# Changing a nanobody against ComF operon protein 2

The target is ComF operon protein 2 from bacterium 1XD42-8: MRPYRNVMELLVEQQLDAMAPTLHCCMCPICRNDVIAYALNQLPPHYVVSDQGELYLKVMALDSQPATDLITAITLAVRVVSAKPRHPAQPPLTPPQAAFASDLPPTI

The starting nanobody, numbered sequentially like the target: QVQLVESGGGLVQAEGSLRLSCLVSGDIDVLPNIGWYRQAPGKQREFVARIYLFGQTEYADSVRGRFTISKDNSKKTLYLQMGSLQPEDTAVYYCRLRDYDSYWGQGTQVTVSS

Computed backbone of the complex, before any changes:
Amino acid sequence: MRPYRNVMELLVEQQLDAMAPTLHCCMCPICRNDVIAYALNQLPPHYVVSDQGELYLKVMALDSQPATDLITAITLAVRVVSAKPRHPAQPPLTPPQAAFASDLPPTI
Amino acid sequence: QVQLVESGGGLVQAEGSLRLSCLVSGDIDVLPNIGWYRQAPGKQREFVARIYLFGQTEYADSVRGRFTISKDNSKKTLYLQMGSLQPEDTAVYYCRLRDYDSYWGQGTQVTVSS
């Protein structure tokens, strides 16, 4: 862990992960990184060196305008990335069936 | 694909003014983080000003108070209003757009005579 960090990285990652179940888009590592990078480039950075500074910024992000800006930046990022994904034309993120042994046949 | 075309450069006397434009073309609805950089002969390219998606602006110390950055989303155009120009402002000015990567224009020459 670096002695300093941009708290917006944590906020964007956490917000994207919270939104992901309701998003209809590719969340492979390439697309996820592109969405995060897009969103971060739209939001001024907030660097901190302490856990207290990080907590303060996380609390500030609960205000309605910063929260709305964060969600809007992520929503635009998803739209841009989904229109022109950089990965090869591949199927969705869902991995092969064997990892979900409950009702899935092992050979699919 | 996104393309950036700068215009509005030229020759101007010291203390004069110029307005640069950067037209963004391609499949883009709202201008993301976009700004101006400049490169004088023999020097590294340096930051001048940027405007974020939500309208926040940042300026290099050397131009703060003299230059104003703005954008028009409906025209997909970024502007730089340059006032109180000095010979040290002589450079090629580049437009830079940042989505998840970077796009650069080809630049427009600004020359400030003493």

All structures and outcomes here are computed rather than measured, and each effect reflects how a model rates the predicted interface.

## Round 1: N33D

What does N33D, in the binder's CDR1, do to the starting design?

Prediction: Predicted affinity falls steeply, and the model cannot place the variant with confidence. N33 hydrogen bonds to the backbone of target N41, and its own backbone bonds to target Q42. Aspartate has a similar shape, but it is charged and lacks the amide's hydrogen bond donor, which may be needed here. The starting design remains the reference, the best so far and the base for the next change.

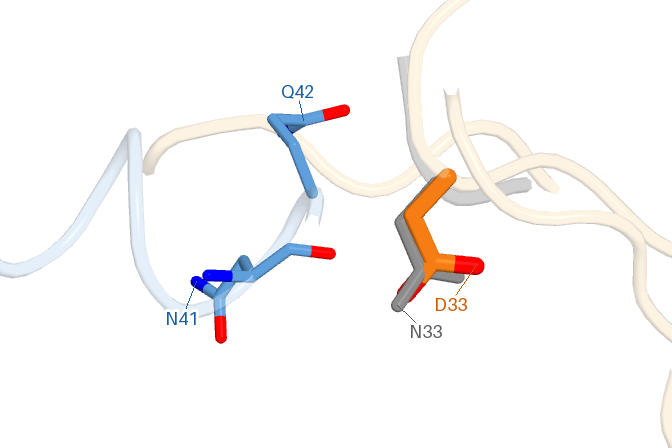
N33D beside target N41 and Q42, with the old side chain gray, the new one orange and target residues blue. In every panel, a dashed line is a polar contact in that particular model; only those that persist from model to model count as bonds in the text.

## Round 2: D29Q

How does D29Q, also in CDR1, compare?

Prediction: Predicted affinity is essentially unchanged. D29 only grazes target R79, and glutamine makes no lasting contact, so the negative charge seems to contribute little. The change is not kept.

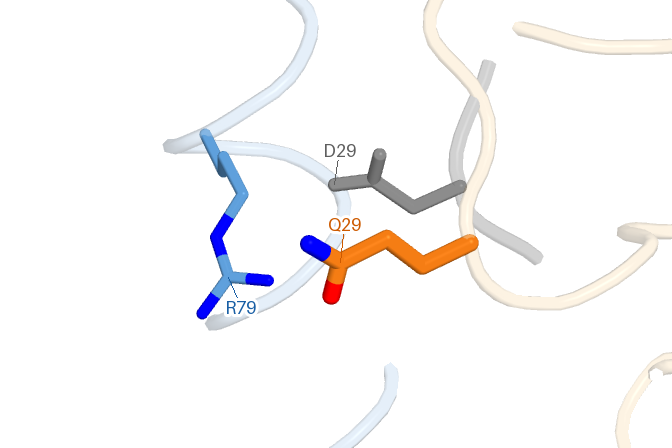
D29Q near target R79.

## Round 3: D99E

What happens when D99E lengthens an acidic side chain in CDR3?

Prediction: The variant is a better predicted binder and becomes the reference. Both residues rest against target Y38 and hydrogen bond through their backbone to target N41. The extra methylene may fit the aromatic ring better, but the contacts themselves do not explain the gain.

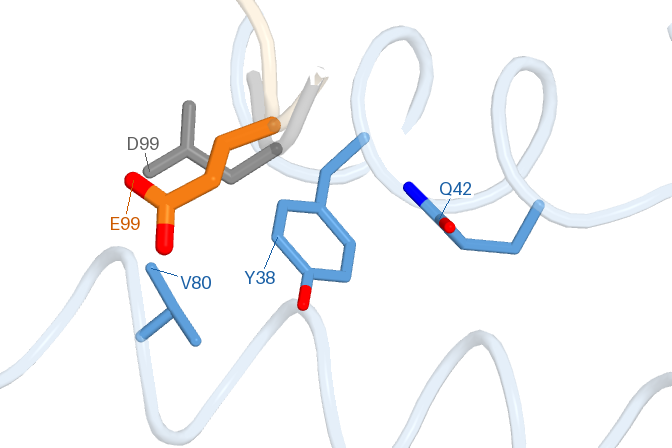
D99E with target Y38, Q42 and V80.

## Round 4: R98D+Y100S

How does CDR3 respond to R98D+Y100S?

Prediction: The calculation strongly disfavors the pair and gives no reliable binding arrangement. In the reference, R98 lies against target N41 and hydrogen bonds to it, while its backbone bonds to Q42. Binder Y100 covers target D34, A37, Y38, V81 and R86. One change reverses a charge and both remove bulk, so either could be responsible. Neither is kept.

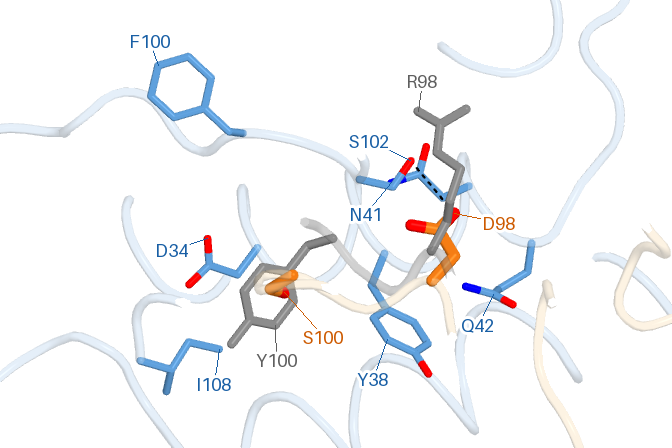
R98D+Y100S with target residues including D34, Y38, N41 and Q42.

## Round 5: Y52L+Q56M

What comes of Y52L+Q56M in CDR2?

Prediction: This variant scores far below the reference, and its position on the target is uncertain. Y52 lies across target Q42, L43 and P44, and binder Q56 also touches P44. Aromatic rings often stack well on proline, so losing the tyrosine is a plausible cause, though the two changes cannot be separated. Both are dropped.

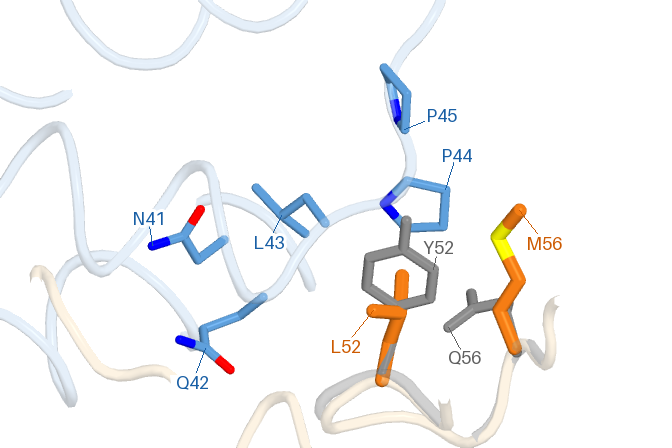
Y52L+Q56M beside the target stretch from N41 to P45.

## Round 6: Y52H+E99V

What if Y52H in CDR2 is paired with E99V in CDR3?

Prediction: Predicted affinity is much lower, with no dependable model of the complex. Histidine offers a smaller, more polar ring to target Q42, L43 and P44, while valine puts a short, branched group where E99 meets target Y38. This round cannot apportion the loss, and the reference stands.

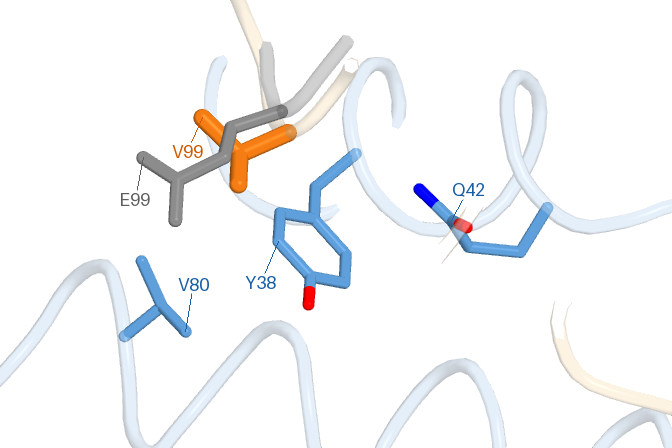
The E99V change with target Y38, Q42 and V80.

## Round 7: Y52I

How does Y52I fare as a single change?

Prediction: It is a much poorer predicted binder, for which the model settles on no clear placement. Isoleucine is hydrophobic but lacks the flat face and reach that tyrosine presents to target Q42, L43 and P44. Hydrophobicity alone appears insufficient, and Y52 stays.

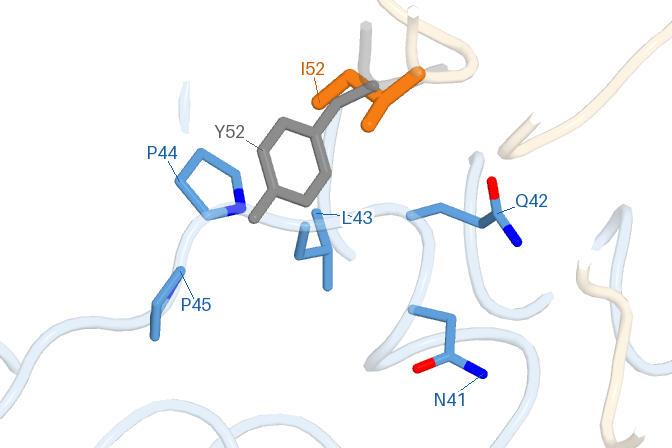
Y52I alongside target residues N41 to P45.

## Round 8: P32I+L53Q

What is the effect of P32I in CDR1 together with L53Q in CDR2?

Prediction: Predicted affinity rises, and the pair joins D99E in the new reference. Where P32 only brushes target Y38 and Q42, isoleucine packs against both. L53 contacts target Q42 and L76, whereas glutamine gives up L76, stays against Q42 and forms a backbone-to-backbone hydrogen bond with it.

Elsewhere, binder D27 gains a salt bridge to target K84, and the backbones of binder N33 and R98 lose their bonds to Q42. The loops seem to settle differently around Q42, and neither change can take the credit alone.

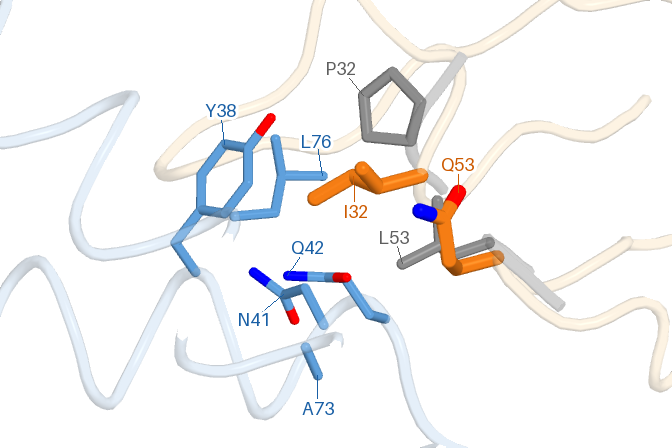
P32I+L53Q among target Y38, N41, Q42, A73 and L76.

## Round 9: I32M+F54H

Where does I32M+F54H, spanning CDR1 and CDR2, leave the design?

Prediction: It scores far below the reference and has no convincing docked position. Methionine replaces the branched I32 at target Y38 and Q42 with a longer, more flexible chain. Histidine brings polarity to the patch of target L43, D69, T72 and A73 that F54 covers. Either could disturb the fit, and neither is carried forward.

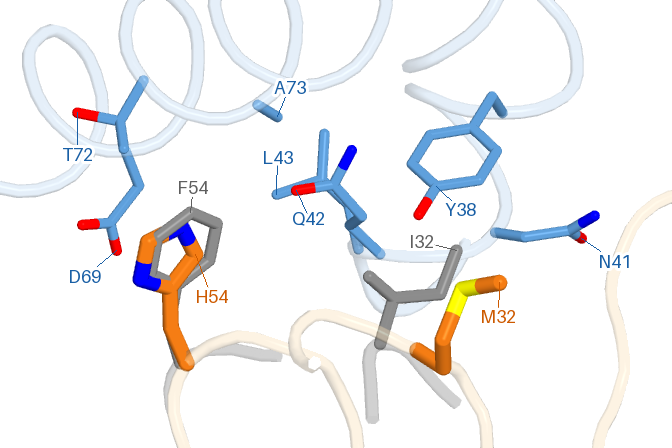
I32M+F54H with target Y38, Q42, L43, D69, T72 and A73.

## Round 10: D27S+Y52R

What follows from D27S in CDR1 combined with Y52R in CDR2?

Prediction: Predicted affinity falls sharply, and the binding geometry is left unresolved. Serine cannot make the salt bridge from D27 to target K84, and arginine puts a flexible, charged chain where the ring meets target Q42, L43 and P44. Given round 7, losing Y52 might be enough, so the salt bridge's worth remains unknown. The reference is unchanged.

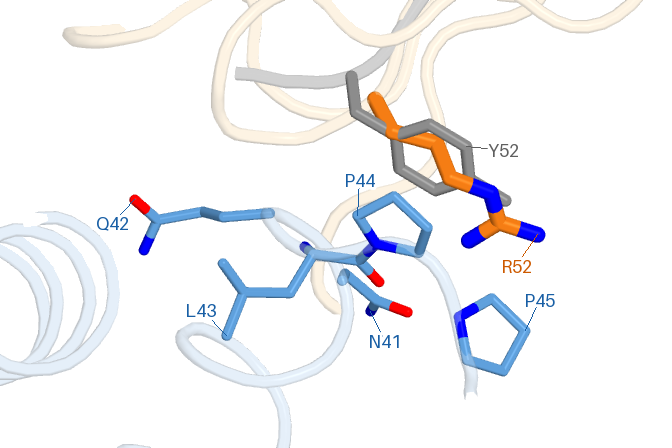
The Y52R change beside target residues N41 to P45.

## Round 11: F54L

How does the calculation treat F54L in CDR2?

Prediction: The change is disfavored. Of the four target residues under F54, leucine keeps only D69 and loses L43, T72 and A73. The backbone bond between binder Q53 and target Q42 also disappears. The larger ring probably both fills this patch and steadies its neighbor, and F54 is retained.

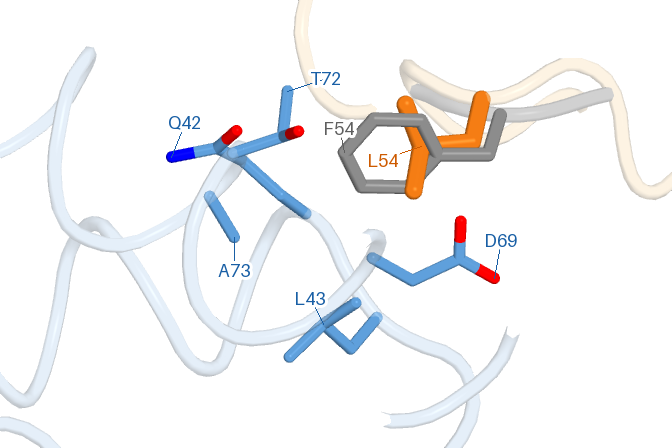
F54L with target Q42, L43, D69, T72 and A73.

## Round 12: I32R

What does a positive charge in CDR1, through I32R, bring?

Prediction: The result is a far poorer predicted binder that the model cannot dock reliably. I32 makes a compact, nonpolar contact with target Y38 and Q42. Arginine may be too long for that space, or its charge costly to bury. It is not adopted.

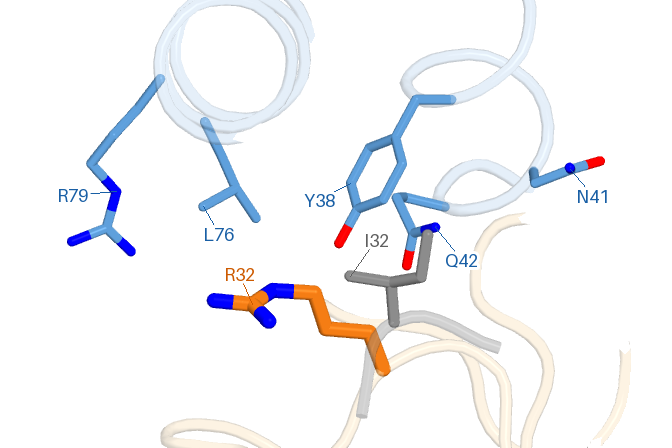
I32R with target Y38, N41, Q42, L76 and R79.

## Round 13: I32Y

And what about an aromatic ring there, with I32Y?

Prediction: Predicted affinity is much lower, even though tyrosine keeps the contacts with target Y38 and Q42 and adds N41. The contacts do not account for the loss. Alongside arginine, the result suggests that large side chains fit poorly here, and I32 stays.

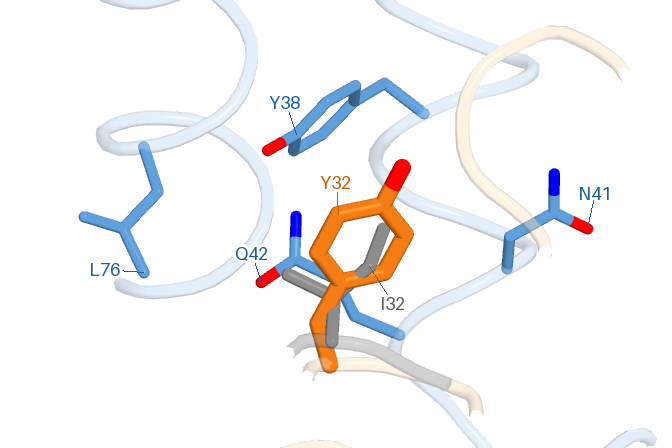
I32Y with target Y38, N41, Q42 and L76.

## Round 14: E99I

What happens when E99I removes a charge from CDR3?

Prediction: The variant scores about level with the reference. Like glutamate, isoleucine leans on target Y38 and keeps the backbone bond to target N41. The charge thus seems dispensable, and the advantage over aspartate may come from more nonpolar surface against the ring. E99 stays in place.

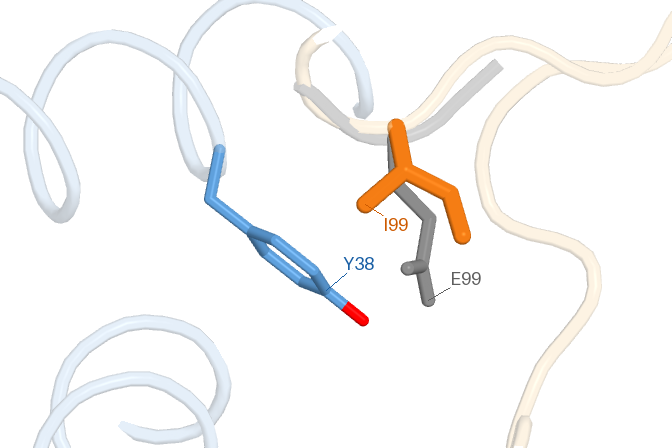
E99I next to target Y38.

## Round 15: F54Y

How does adding a hydroxyl to CDR2, with F54Y, play out?

Prediction: Predicted affinity falls. Tyrosine still covers target L43, D69, T72 and A73, and it adds hydrogen bonds to Q42 and the backbone of A73. These contacts give no evident reason for the decline, although the new bonds may not repay the cost of taking a hydroxyl out of water. The reference keeps phenylalanine.

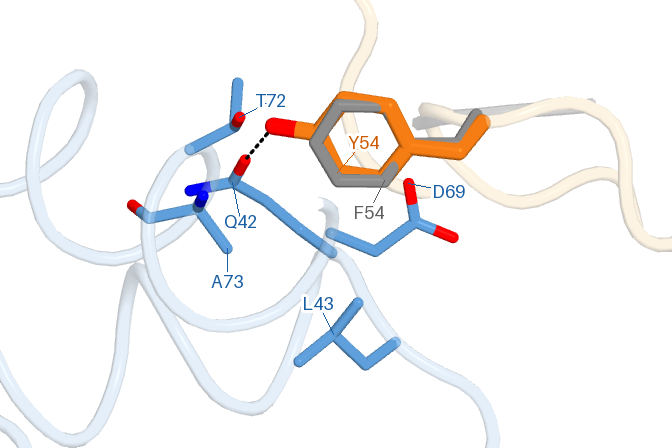
F54Y with target Q42, L43, D69, T72 and A73.

## Round 16: Y52H

What does Y52H do in CDR2 without a second change?

Prediction: It is strongly disfavored by the calculation, and no trustworthy complex emerges. Histidine is aromatic, but apparently too small or too polar to stand in for tyrosine on target Q42, L43 and P44. This change could explain round 6 without E99V, although the reference then was different. Y52 is kept.

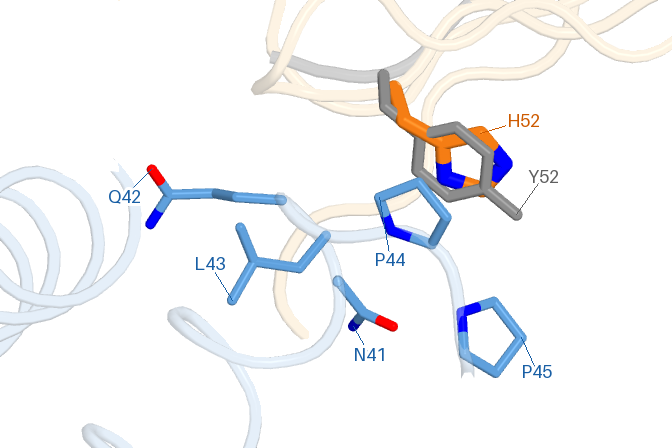
Y52H beside target residues N41 to P45.

## Round 17: Y100L

How does Y100L, trading a ring for an aliphatic chain in CDR3, compare?

Prediction: The variant scores above the reference and replaces it. At this stage Y100 touches target D34, Y38 and V81. Leucine keeps D34 and Y38, releases V81 and picks up A37. These three lie on one face of a helix, and the smaller side chain may nestle closer over the short alanine.

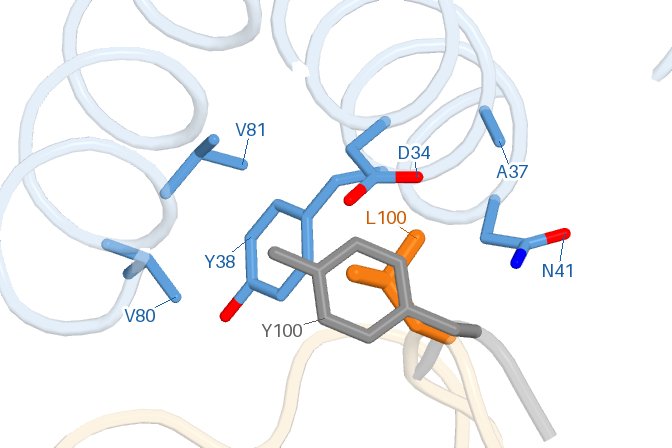
Y100L with target D34, A37, Y38, N41, V80 and V81.

## Round 18: D101E

What does D101E do at the next position in CDR3?

Prediction: Predicted affinity stays about the same. Neither aspartate nor glutamate holds a contact with the target, which is consistent with the extra length making little difference. D101 remains.

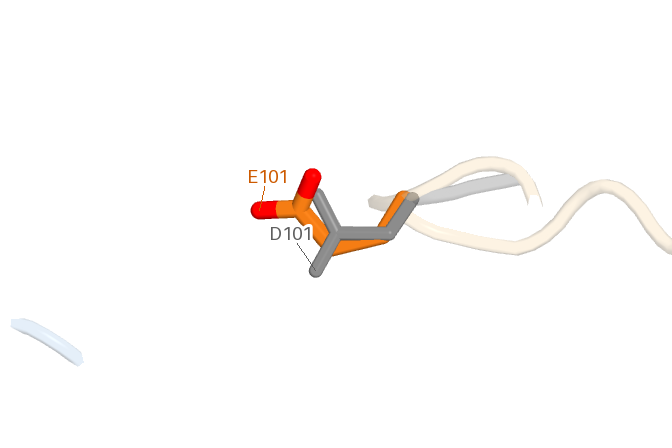
D101E, with no target residue close enough to be drawn.

## Round 19: Q53S

What is the result of shortening a CDR2 side chain with Q53S?

Prediction: The variant is a poorer predicted binder. Serine preserves the packing and backbone bond with target Q42 and adds another hydrogen bond to it, while binder I32 gains contact with target N41. Nothing in these contacts explains the loss, though glutamine may simply fill the space better. The change is set aside.

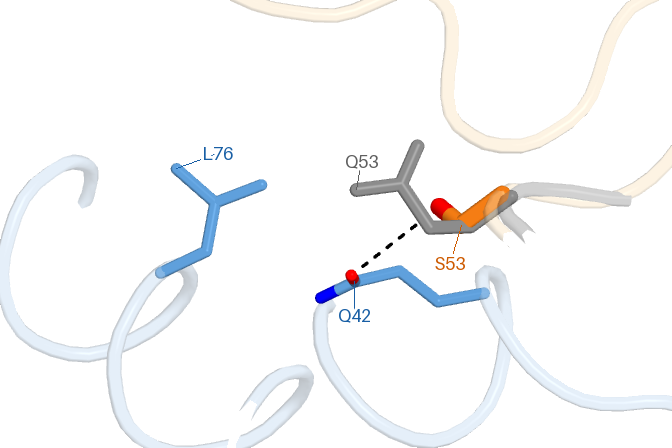
Q53S with target Q42 and L76.

## The resulting design

The best design overall comes from round 17 and carries P32I+L53Q+D99E+Y100L. Its predicted affinity is far higher than that of the start, and its interface is modelled with confidence. In this complex, binder E99 also hydrogen bonds to target Y38, and binder V30 rests on target L76.

Its sequence is: QVQLVESGGGLVQAEGSLRLSCLVSGDIDVLINIGWYRQAPGKQREFVARIYQFGQTEYADSVRGRFTISKDNSKKTLYLQMGSLQPEDTAVYYCRLRELDSYWGQGTQVTVSS

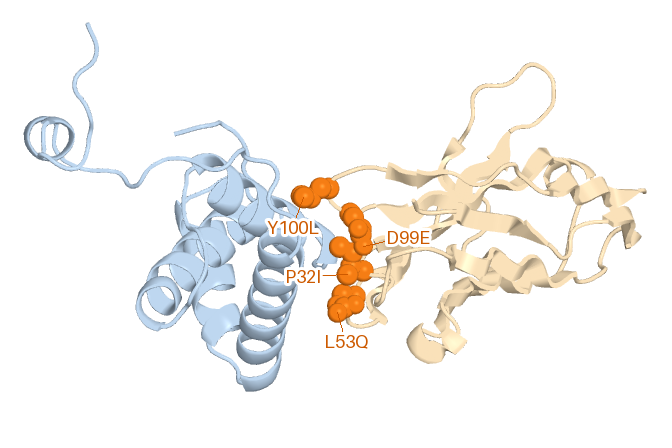
The whole final complex, with the target pale blue, the binder pale orange and side chains that differ from the start as orange spheres.

## What does this target want from a binder?

The predictions favor a binder that wraps the target helix from D34 to Q42, the loop at L43 and P44, and a neighboring helical patch at D69, T72 and A73. In CDR2, that means tyrosine at binder position 52 over target Q42 to P44, and phenylalanine at 54 over L43 and the helical patch. Glutamine at 53, against target Q42, is preferred to serine.

In CDR1, the calculation favors a neutral amide at 33 for the backbone of target N41. It also favors compact isoleucine at 32 against Y38 and Q42, though its gain is seen only together with L53Q. The salt bridge from binder D27 to target K84 is present but never tested alone.

In CDR3, position 99 accepts glutamate or isoleucine against target Y38, with its backbone bonded to N41, and leucine is preferred to tyrosine at 100. Binder positions 29 and 101 tolerate the changes tried.

The predictions argue against replacing Y52 or F54, putting an acid at 33, placing arginine or tyrosine at 32, or combining R98D+Y100S. They also give no reason to chase extra contacts for their own sake, since I32Y, F54Y and Q53S all add some and all lower predicted affinity.